# Designing an antibody against a RelE/StbE family toxin

The target is an addiction module toxin of the RelE/StbE family from Pseudomonadota, possibly just one domain of it. The binding site is a mostly helical surface near its N-terminus, and the binder is an antibody Fv.

Target sequence: MKLVWSRFALSDRDSIFSYIEAENPRAAVHVDEQIANAARRLLDFPDSGRPGRVAGTRELVIPRTSYVAAYLVDGDTVRILRVLHGAQMWPDEVTNDD

Starting antibody: VH: QVQLQESGPGLVKPSETLSLTCTVSGGSMSSELLYWGWIRQPPGKGLEWIGSILYSGSTYYNPSLKSRVTISVDTSKNQFSLKMNSMTAADTAVYYCARLRRSYNAEYYGGFDYDYSYWGQGTLVTVSS VL: QSALTQPPSVSGAPGQRVAISCTGSSANIGAGAGVHWYQQLPRTAPKLLIYGNNKRASGVPDRFSGSQSGTSASLVITGLQPEDEADYFCQSYDRSVNFLVFGTGTKVTVL

Structure prediction before any mutation:
Amino acid sequence: MKLVWSRFALSDRDSIFSYIEAENPRAAVHVDEQIANAARRLLDFPDSGRPGRVAGTRELVIPRTSYVAAYLVDGDTVRILRVLHGAQMWPDEVTNDD
Amino acid sequence: QVQLQESGPGLVKPSETLSLTCTVSGGSMSSELLYWGWIRQPPGKGLEWIGSILYSGSTYYNPSLKSRVTISVDTSKNQFSLKMNSMTAADTAVYYCARLRRSYNAEYYGGFDYDYSYWGQGTLVTVSS
Amino acid sequence: QSALTQPPSVSGAPGQRVAISCTGSSANIGAGAGVHWYQQLPRTAPKLLIYGNNKRASGVPDRFSGSQSGTSASLVITGLQPEDEADYFCQSYDRSVNFLVFGTGTKVTVL
């Protein structure tokens, strides 16, 4: 299994890090590591997320954070599409635009 | 607030090894978005990148210096270090440690940008007999 | 050895506009790598001023602005103040040598 981050997911990680770091640099590092670790576990357990709000996707709750990773499994590849706050309005479409 | 502080000797004899340590406070090192770097500046001259390290131990070096540079990290002490062998008078400079932030850049073939968001105050290293 | 080229010095009177060029190549700025700018006040460490071509770091006044076109970038200071007298360095990533490159530095003098 291979792990791939979409450009939108990379941008989401950057935005989350900057948002948290403004108030708490240690928390920013911790949250980003939780996101990265949770994504890496999908290589062993690709179906561990729930069926996503957007058809054809799955969602993984990032432990001990309020964030959710939207992803899909395509052959031997786990593709992280977005990393979003669980309470925010989700987009009508989560694009696989790498 | 994230702060970086260099420590080590200010005087090194020719042919000896420079050893510097940077202590990080107010923040954590354990992120793949953050690189911990060394930069030097000869008196009255420009900045030269020496190299960087990830908290996992992966290193990146300036090719012109790579043969005599070793960068290491100790996350348990929130520190990273520079060793530079075979020092000469040309290596006299202010040495800075700095935190490099990786961010995604869509215009750069899907690559990354790297900017130095925090710097130490610098330490002058003089190479003299 | 790859370096970004800057003018050695520029000067202006208080209140004037000065511009600092940063010239690279197709291997760095021309490939789309972002340009970052640092201000180094006398006897101090550099401080991040502009990142990603045109984004101001926290606490940087809006009289500082950056831009990029082709293989070059520019830092502009409007409303020049005496405290802006410093050295300014650009920085980018160079794909051909796979490492970070700094500009040669520009001393800004306030007359």

The site mixes charged residues, such as R7, R13, D14, E21 and D32, with nonpolar ones, such as L10, F17, P25 and V29. Target residues have no prefix, while H: and L: mark the antibody's heavy and light chains, each numbered sequentially.

All structures and binding outcomes here are computed, and none has been measured. Each design mutates the reference, the best design so far, and is compared with it.

## 1. What do H:G26Q, H:S31A and H:R99K do?

Together they are predicted to be very harmful. In the starting antibody, CDR-H1 residues H:G26 and H:S31 graze P25 and R26 and rest on V29, respectively, while H:R99 in CDR-H3 forms a salt bridge with E21. The mutant has no reliable pose, so the cause is unclear.

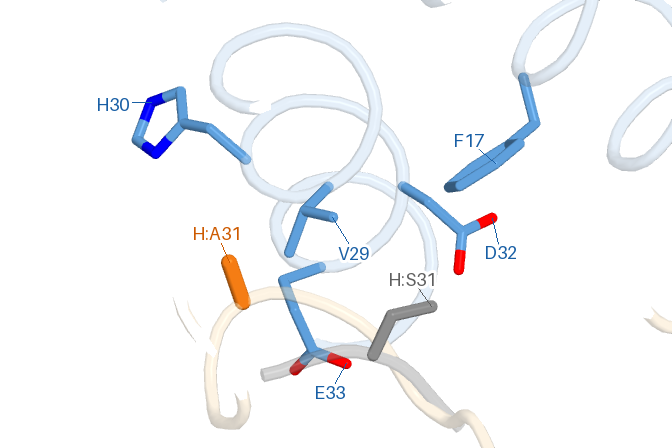
H:S31A overlaid on the reference pose near V29, with the old side chain gray, the new one orange and target residues blue. Throughout, dashed lines are the polar contacts of just the one model drawn; the text counts only contacts that most of the models share.

## 2. How do H:R101H and H:F112I fare?

This CDR-H3 pair is predicted to be very harmful. H:R101 normally pairs with D14, hydrogen-bonds to S18 and lies against F17, while H:F112 touches L10. No dependable complex emerges, though the shorter, mostly neutral histidine seems a poor substitute for arginine.

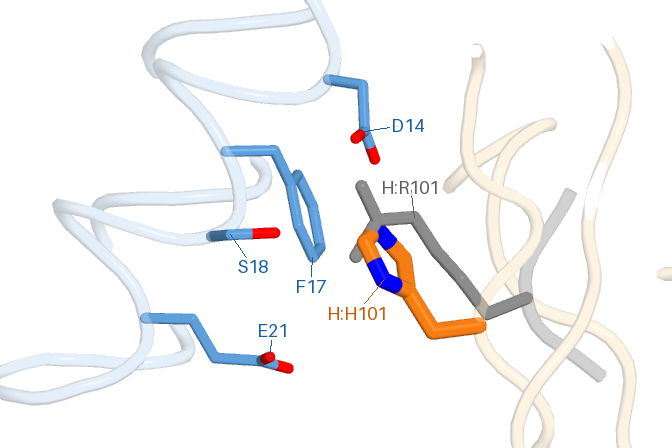
H:R101H with D14, F17, S18 and E21.

## 3. What about H:S28R with H:R99L?

The prediction is again very harmful. H:S28 in CDR-H1 originally sits against V29, and leucine cannot reproduce the salt bridge from H:R99 to E21. Without a trustworthy pose, that lost charge is only a suspect.

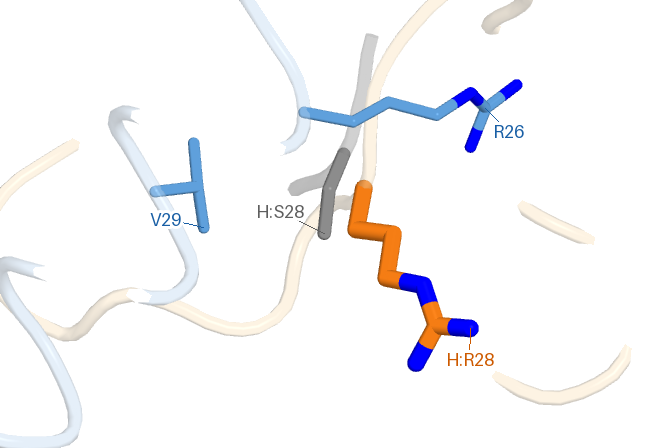
H:S28R overlaid on the reference pose beside R26 and V29.

## 4. What follows from H:Y104L, H:N105E and H:A106S?

These CDR-H3 mutations are predicted to be very helpful, and the design becomes the reference. Where tyrosine lay against R7 and L10, H:L104 meets L10 and R13, keeping the backbone hydrogen bond to D14. Position H:105, previously unengaged, now hydrogen-bonds to S11 and, through its backbone, to D14. H:S106 stays clear of the target.

Nearby, H:S103 gains a hydrogen bond to D14 and H:Y108 settles against R7 and L10. A better-seated loop may outweigh the new acid's closeness to D14 and the loss of H:R101's salt bridge there.

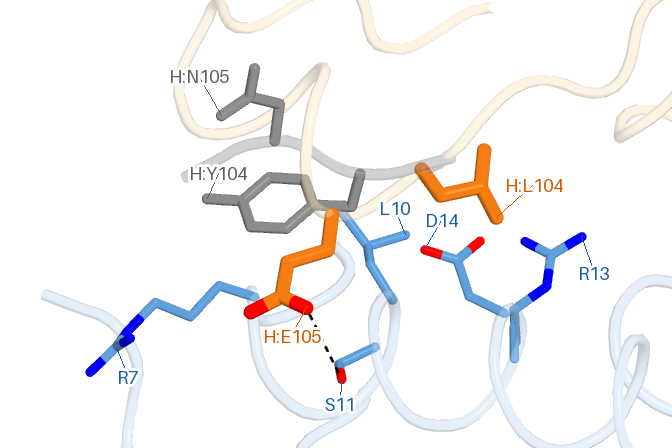
H:Y104L and H:N105E with R7, L10, S11, R13 and D14.

## 5. What happens with H:L33R, H:L34Y and H:R101F?

The combination is predicted to be harmful. In CDR-H1, H:R33 keeps leucine's contact with F17 and adds salt bridges to D14 and D32, while H:Y34 touches F17 as before. H:F101 also reaches F17 but cannot make arginine's hydrogen bonds to S18 and the D14 backbone, a loss that may outweigh the gains.

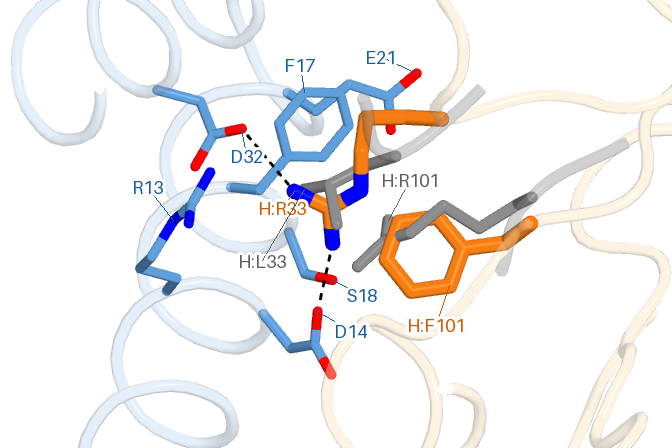
H:L33R and H:R101F with D14, F17, S18 and D32.

## 6. How do H:S30T, H:R99K and H:R102K compare?

Their joint effect is predicted to be very harmful. H:K99 still pairs with E21, and positions H:30 in CDR-H1 and H:102 in CDR-H3 remain peripheral. Elsewhere, H:S28 leaves V29 and H:R101 releases the D14 backbone, but H:E105 gains a salt bridge to R7. These shifts hardly explain so large a drop.

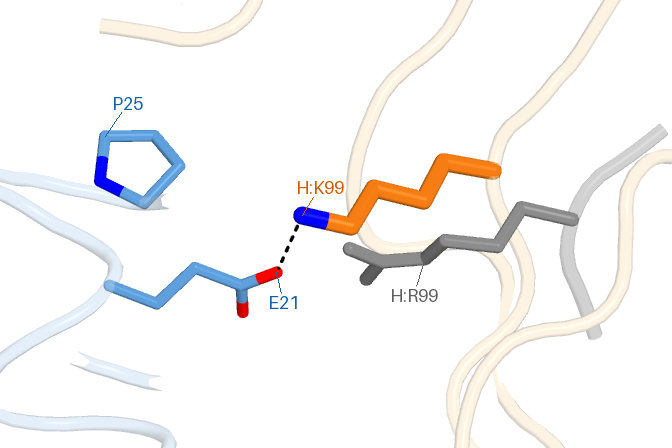
H:R99K beside E21 and P25.

## 7. What do H:E32Q and H:R99N change?

They are predicted to be very harmful. In the reference, H:E32 of CDR-H1 pairs with R13 and R40, and H:R99 with E21. Neutral amides cannot form those salt bridges, which may be why no convincing pose is found.

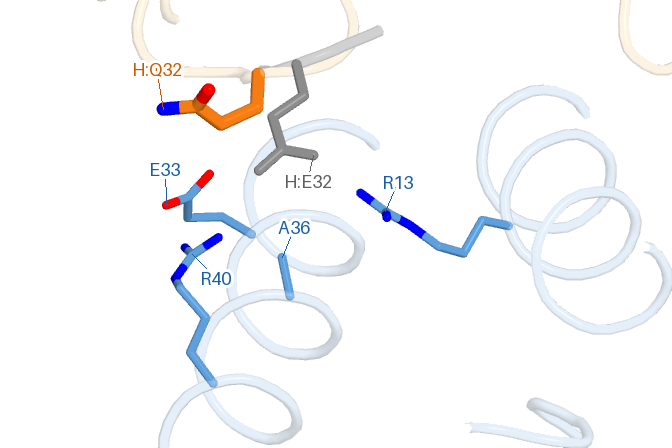
H:E32Q overlaid on the reference pose near R13 and R40.

## 8. Where do H:L104N and H:Y109E lead?

They lead to a design in which the changes are predicted to be very harmful. Polar H:N104 moves from L10 and R13 toward S11 and D14, losing its backbone hydrogen bond. H:Y109, also in CDR-H3, had leaned on R7 and hydrogen-bonded to it, but glutamate makes no lasting contact despite its complementary charge. H:S103 and H:E105 release D14 and S11, respectively, suggesting an unseated loop.

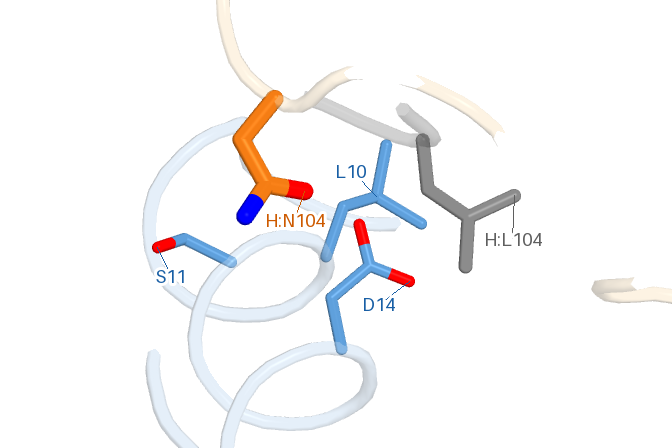
H:L104N with L10, S11 and D14, the old binder overlaid on the new pose.

## 9. What is the effect of H:L34I and H:Y55Q?

This pairing is predicted to be very harmful. It reshapes the side chain against F17 and replaces the CDR-H2 tyrosine that hydrogen-bonds to E33. The resulting pose is too uncertain to show which matters.

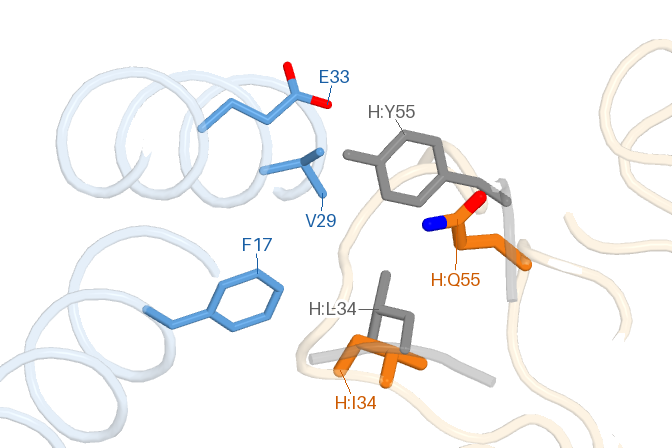
H:L34I and H:Y55Q with F17, V29 and E33.

## 10. How does H:E32M go with H:R101N?

Combined, they are predicted to be very harmful. Methionine removes the charge facing R13 and R40, and asparagine probably lacks arginine's reach across D14, F17 and S18. No credible pose is available to check either idea.

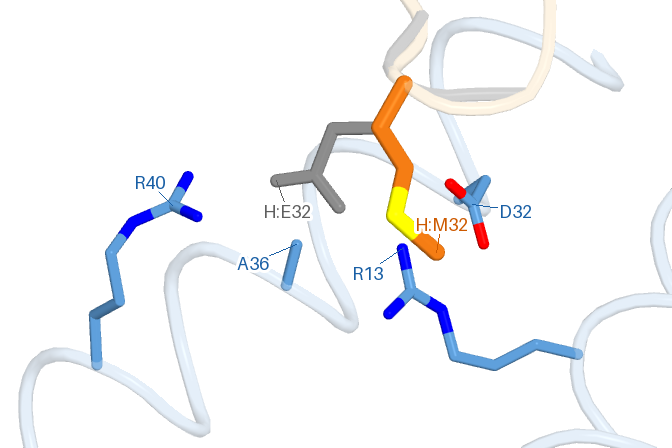
H:E32M overlaid on the reference pose near R13 and R40.

## 11. What comes of H:R101W and H:Y118H?

These too are predicted to be very harmful, and the binding position is unresolved. H:Y118 in CDR-H3 only brushes E21 in the reference, so suspicion falls more on the rigid tryptophan replacing H:R101 beside D14, F17 and S18.

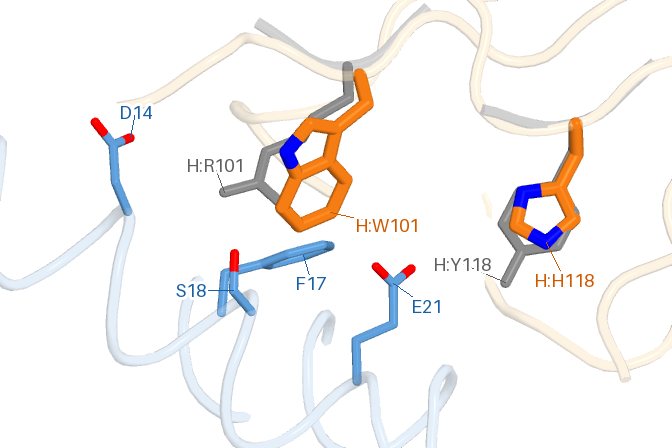
H:R101W and H:Y118H overlaid on the reference pose near D14, F17, S18 and E21.

## 12. What do H:S28P and H:L33R do together?

The pair is predicted to be helpful, giving a new reference. Serine touched only V29, whereas the compact proline ring also nestles against P25 and R26. H:R33 retains leucine's contacts with F17 and D32 and adds salt bridges to D14 and D32.

H:L33R also appeared in design 5, but here H:R101 is intact and gains a salt bridge to E21. The accompanying mutations therefore seem to matter.

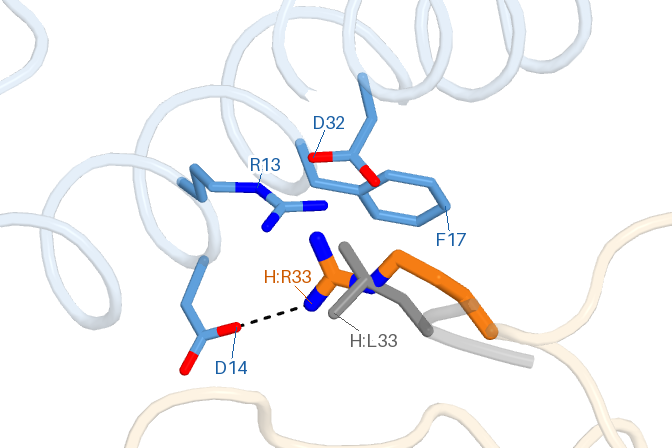
H:L33R with R13, D14, F17 and D32.

## 13. How about H:S30V and H:S31T?

They are predicted to be harmless, with essentially no change, so the reference stays. Position H:30 makes no sustained contact either way, and H:T31 rests on V29 as serine did. This edge of CDR-H1 appears to tolerate small substitutions.

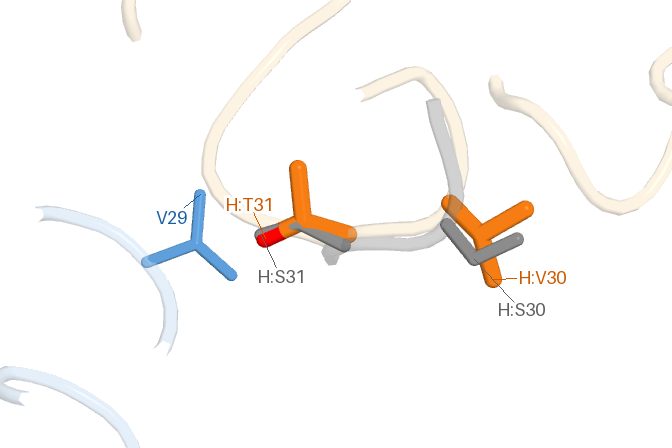
H:S30V and H:S31T near V29.

## 14. What results from H:P28A and H:R99K?

This design's mutations are predicted to be very harmful. Alanine merely skims R26, giving up proline's fit against P25, R26 and V29. H:K99 keeps the E21 salt bridge, and L:K55 gains hydrogen bonds to S15 and the S11 backbone. The lost packing is a plausible cause, but lysine may contribute.

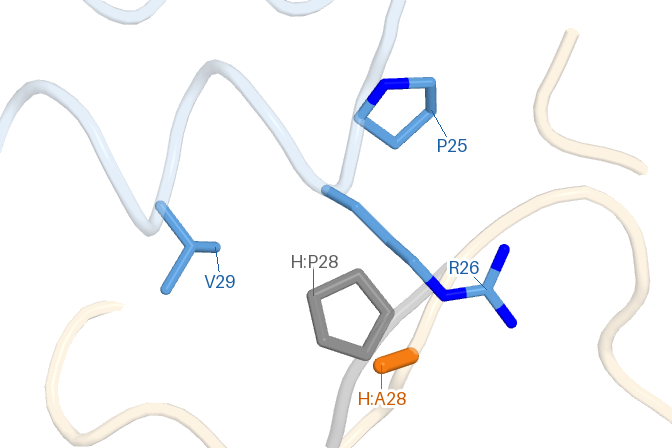
H:P28A with P25, R26 and V29.

## 15. How do H:L34Y and H:F112R perform?

They are predicted to be helpful and are carried into the reference. H:L34 had only faint contact with F17 and V29, while the larger tyrosine presses against both and hydrogen-bonds to E21. The H:G27 backbone also bonds to R26, although H:R101 lets go of F17 and S18.

Position H:112 has no stable target contact before or after. Tyrosine thus offers the more visible explanation, but it is not tested alone.

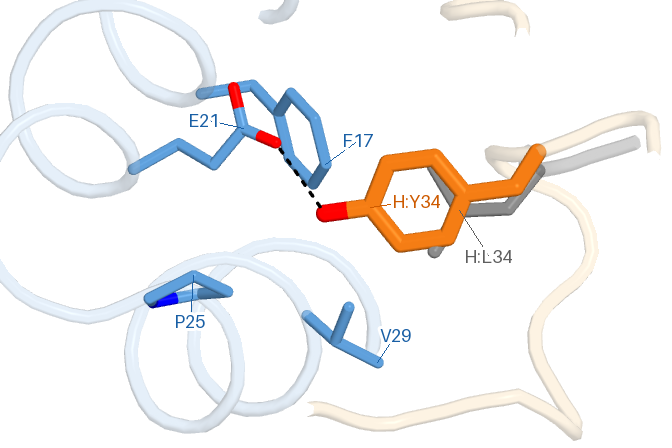
H:L34Y with F17, E21, P25 and V29.

## 16. What happens with H:P28F, H:S31L and H:Y109F?

The trio is predicted to be harmful. H:F28 touches only R26, losing P25 and V29, while H:L31 still meets V29. H:F109 stays against R7 but lacks the hydroxyl that bonded to it. H:V2 in the framework also leaves P25 and H:G27 releases R26, suggesting that extra bulk fits this end poorly.

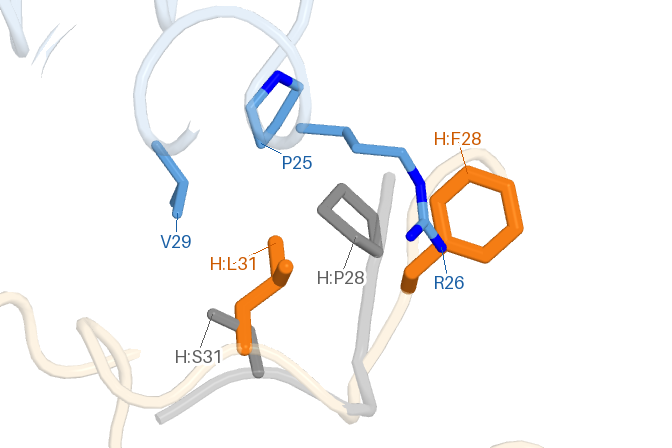
H:P28F and H:S31L with P25, R26 and V29, the old binder overlaid on the new pose.

## 17. What about H:R99K with H:E105K?

Making both is predicted to be harmful. H:K99 again pairs with E21. H:K105 preserves the backbone bond to D14 but loses glutamate's salt bridge to R7 and hydrogen bond to S11. Those losses may outweigh removing an acid near D14, though H:R99K clouds the comparison.

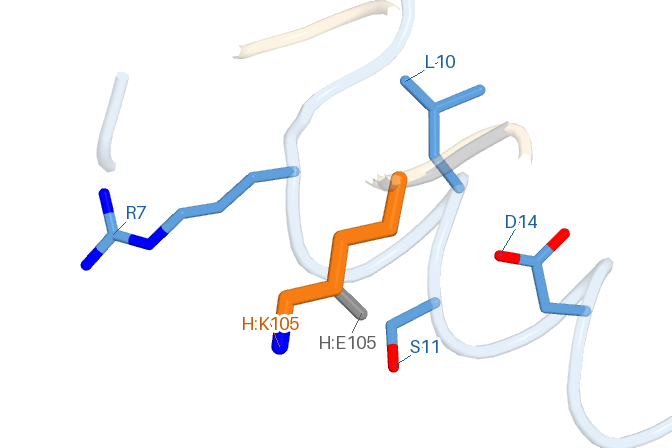
H:E105K with R7, L10, S11 and D14.

## 18. What do H:Y34F and H:S103F do?

These are predicted to be harmless but bring no clear gain, leaving the reference unchanged. H:F34 keeps F17 and V29 while losing E21, and H:F103 lies against D14 instead of hydrogen-bonding to it. Neither hydroxyl appears essential, although opposing effects could cancel.

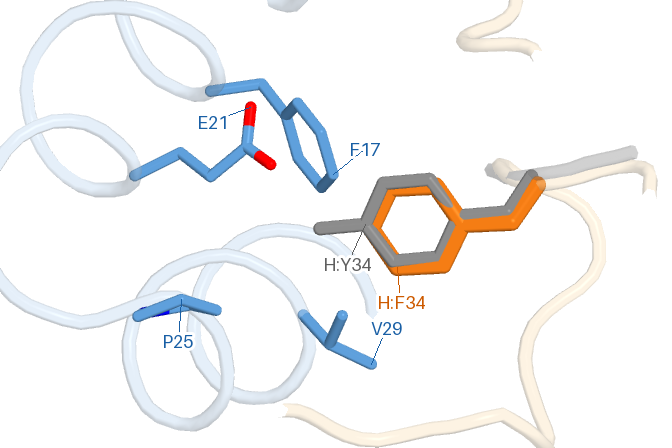
H:Y34F with F17, E21, P25 and V29.

## What this target wants from a binder

Design 15 is the best overall, with a confidently modelled interface and much better predicted binding than the start. It carries H:S28P, H:L33R, H:L34Y, H:Y104L, H:N105E, H:A106S and H:F112R.

Final antibody: VH: QVQLQESGPGLVKPSETLSLTCTVSGGPMSSERYYWGWIRQPPGKGLEWIGSILYSGSTYYNPSLKSRVTISVDTSKNQFSLKMNSMTAADTAVYYCARLRRSLESEYYGGRDYDYSYWGQGTLVTVSS VL: QSALTQPPSVSGAPGQRVAISCTGSSANIGAGAGVHWYQQLPRTAPKLLIYGNNKRASGVPDRFSGSQSGTSASLVITGLQPEDEADYFCQSYDRSVNFLVFGTGTKVTVL

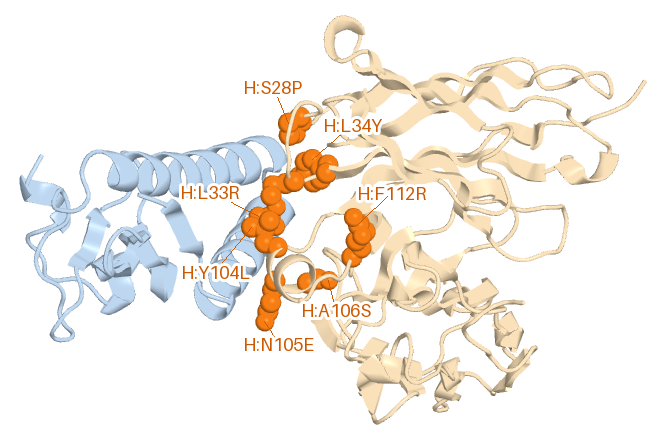
The final complex, with the target pale blue, the binder pale orange and side chains that differ from the start as orange spheres.

The predictions favor an interface carried by CDR-H1 and CDR-H3, though every preference is inferred from grouped mutations. In CDR-H1, they favor proline at H:28 against P25, R26 and V29, arginine at H:33 reaching D14 and D32, and an aromatic ring at H:34 against F17 and V29. In CDR-H3, they favor arginines at H:99 and H:101 facing E21, nonpolar leucine at H:104 against L10, and glutamate at H:105 for R7 and S11. Tyrosines at H:108 and H:109 complete the cover over R7 and L10.

The predictions argue against replacing H:R101 or H:R99, even with lysine at H:99, since every design that does so falls behind. They also discourage exchanging H:P28 for alanine or phenylalanine, making H:104 polar, reversing the charge at H:105 or replacing H:Y109. Neutralizing H:E32 is disfavored too, though its salt bridges are absent from the final model.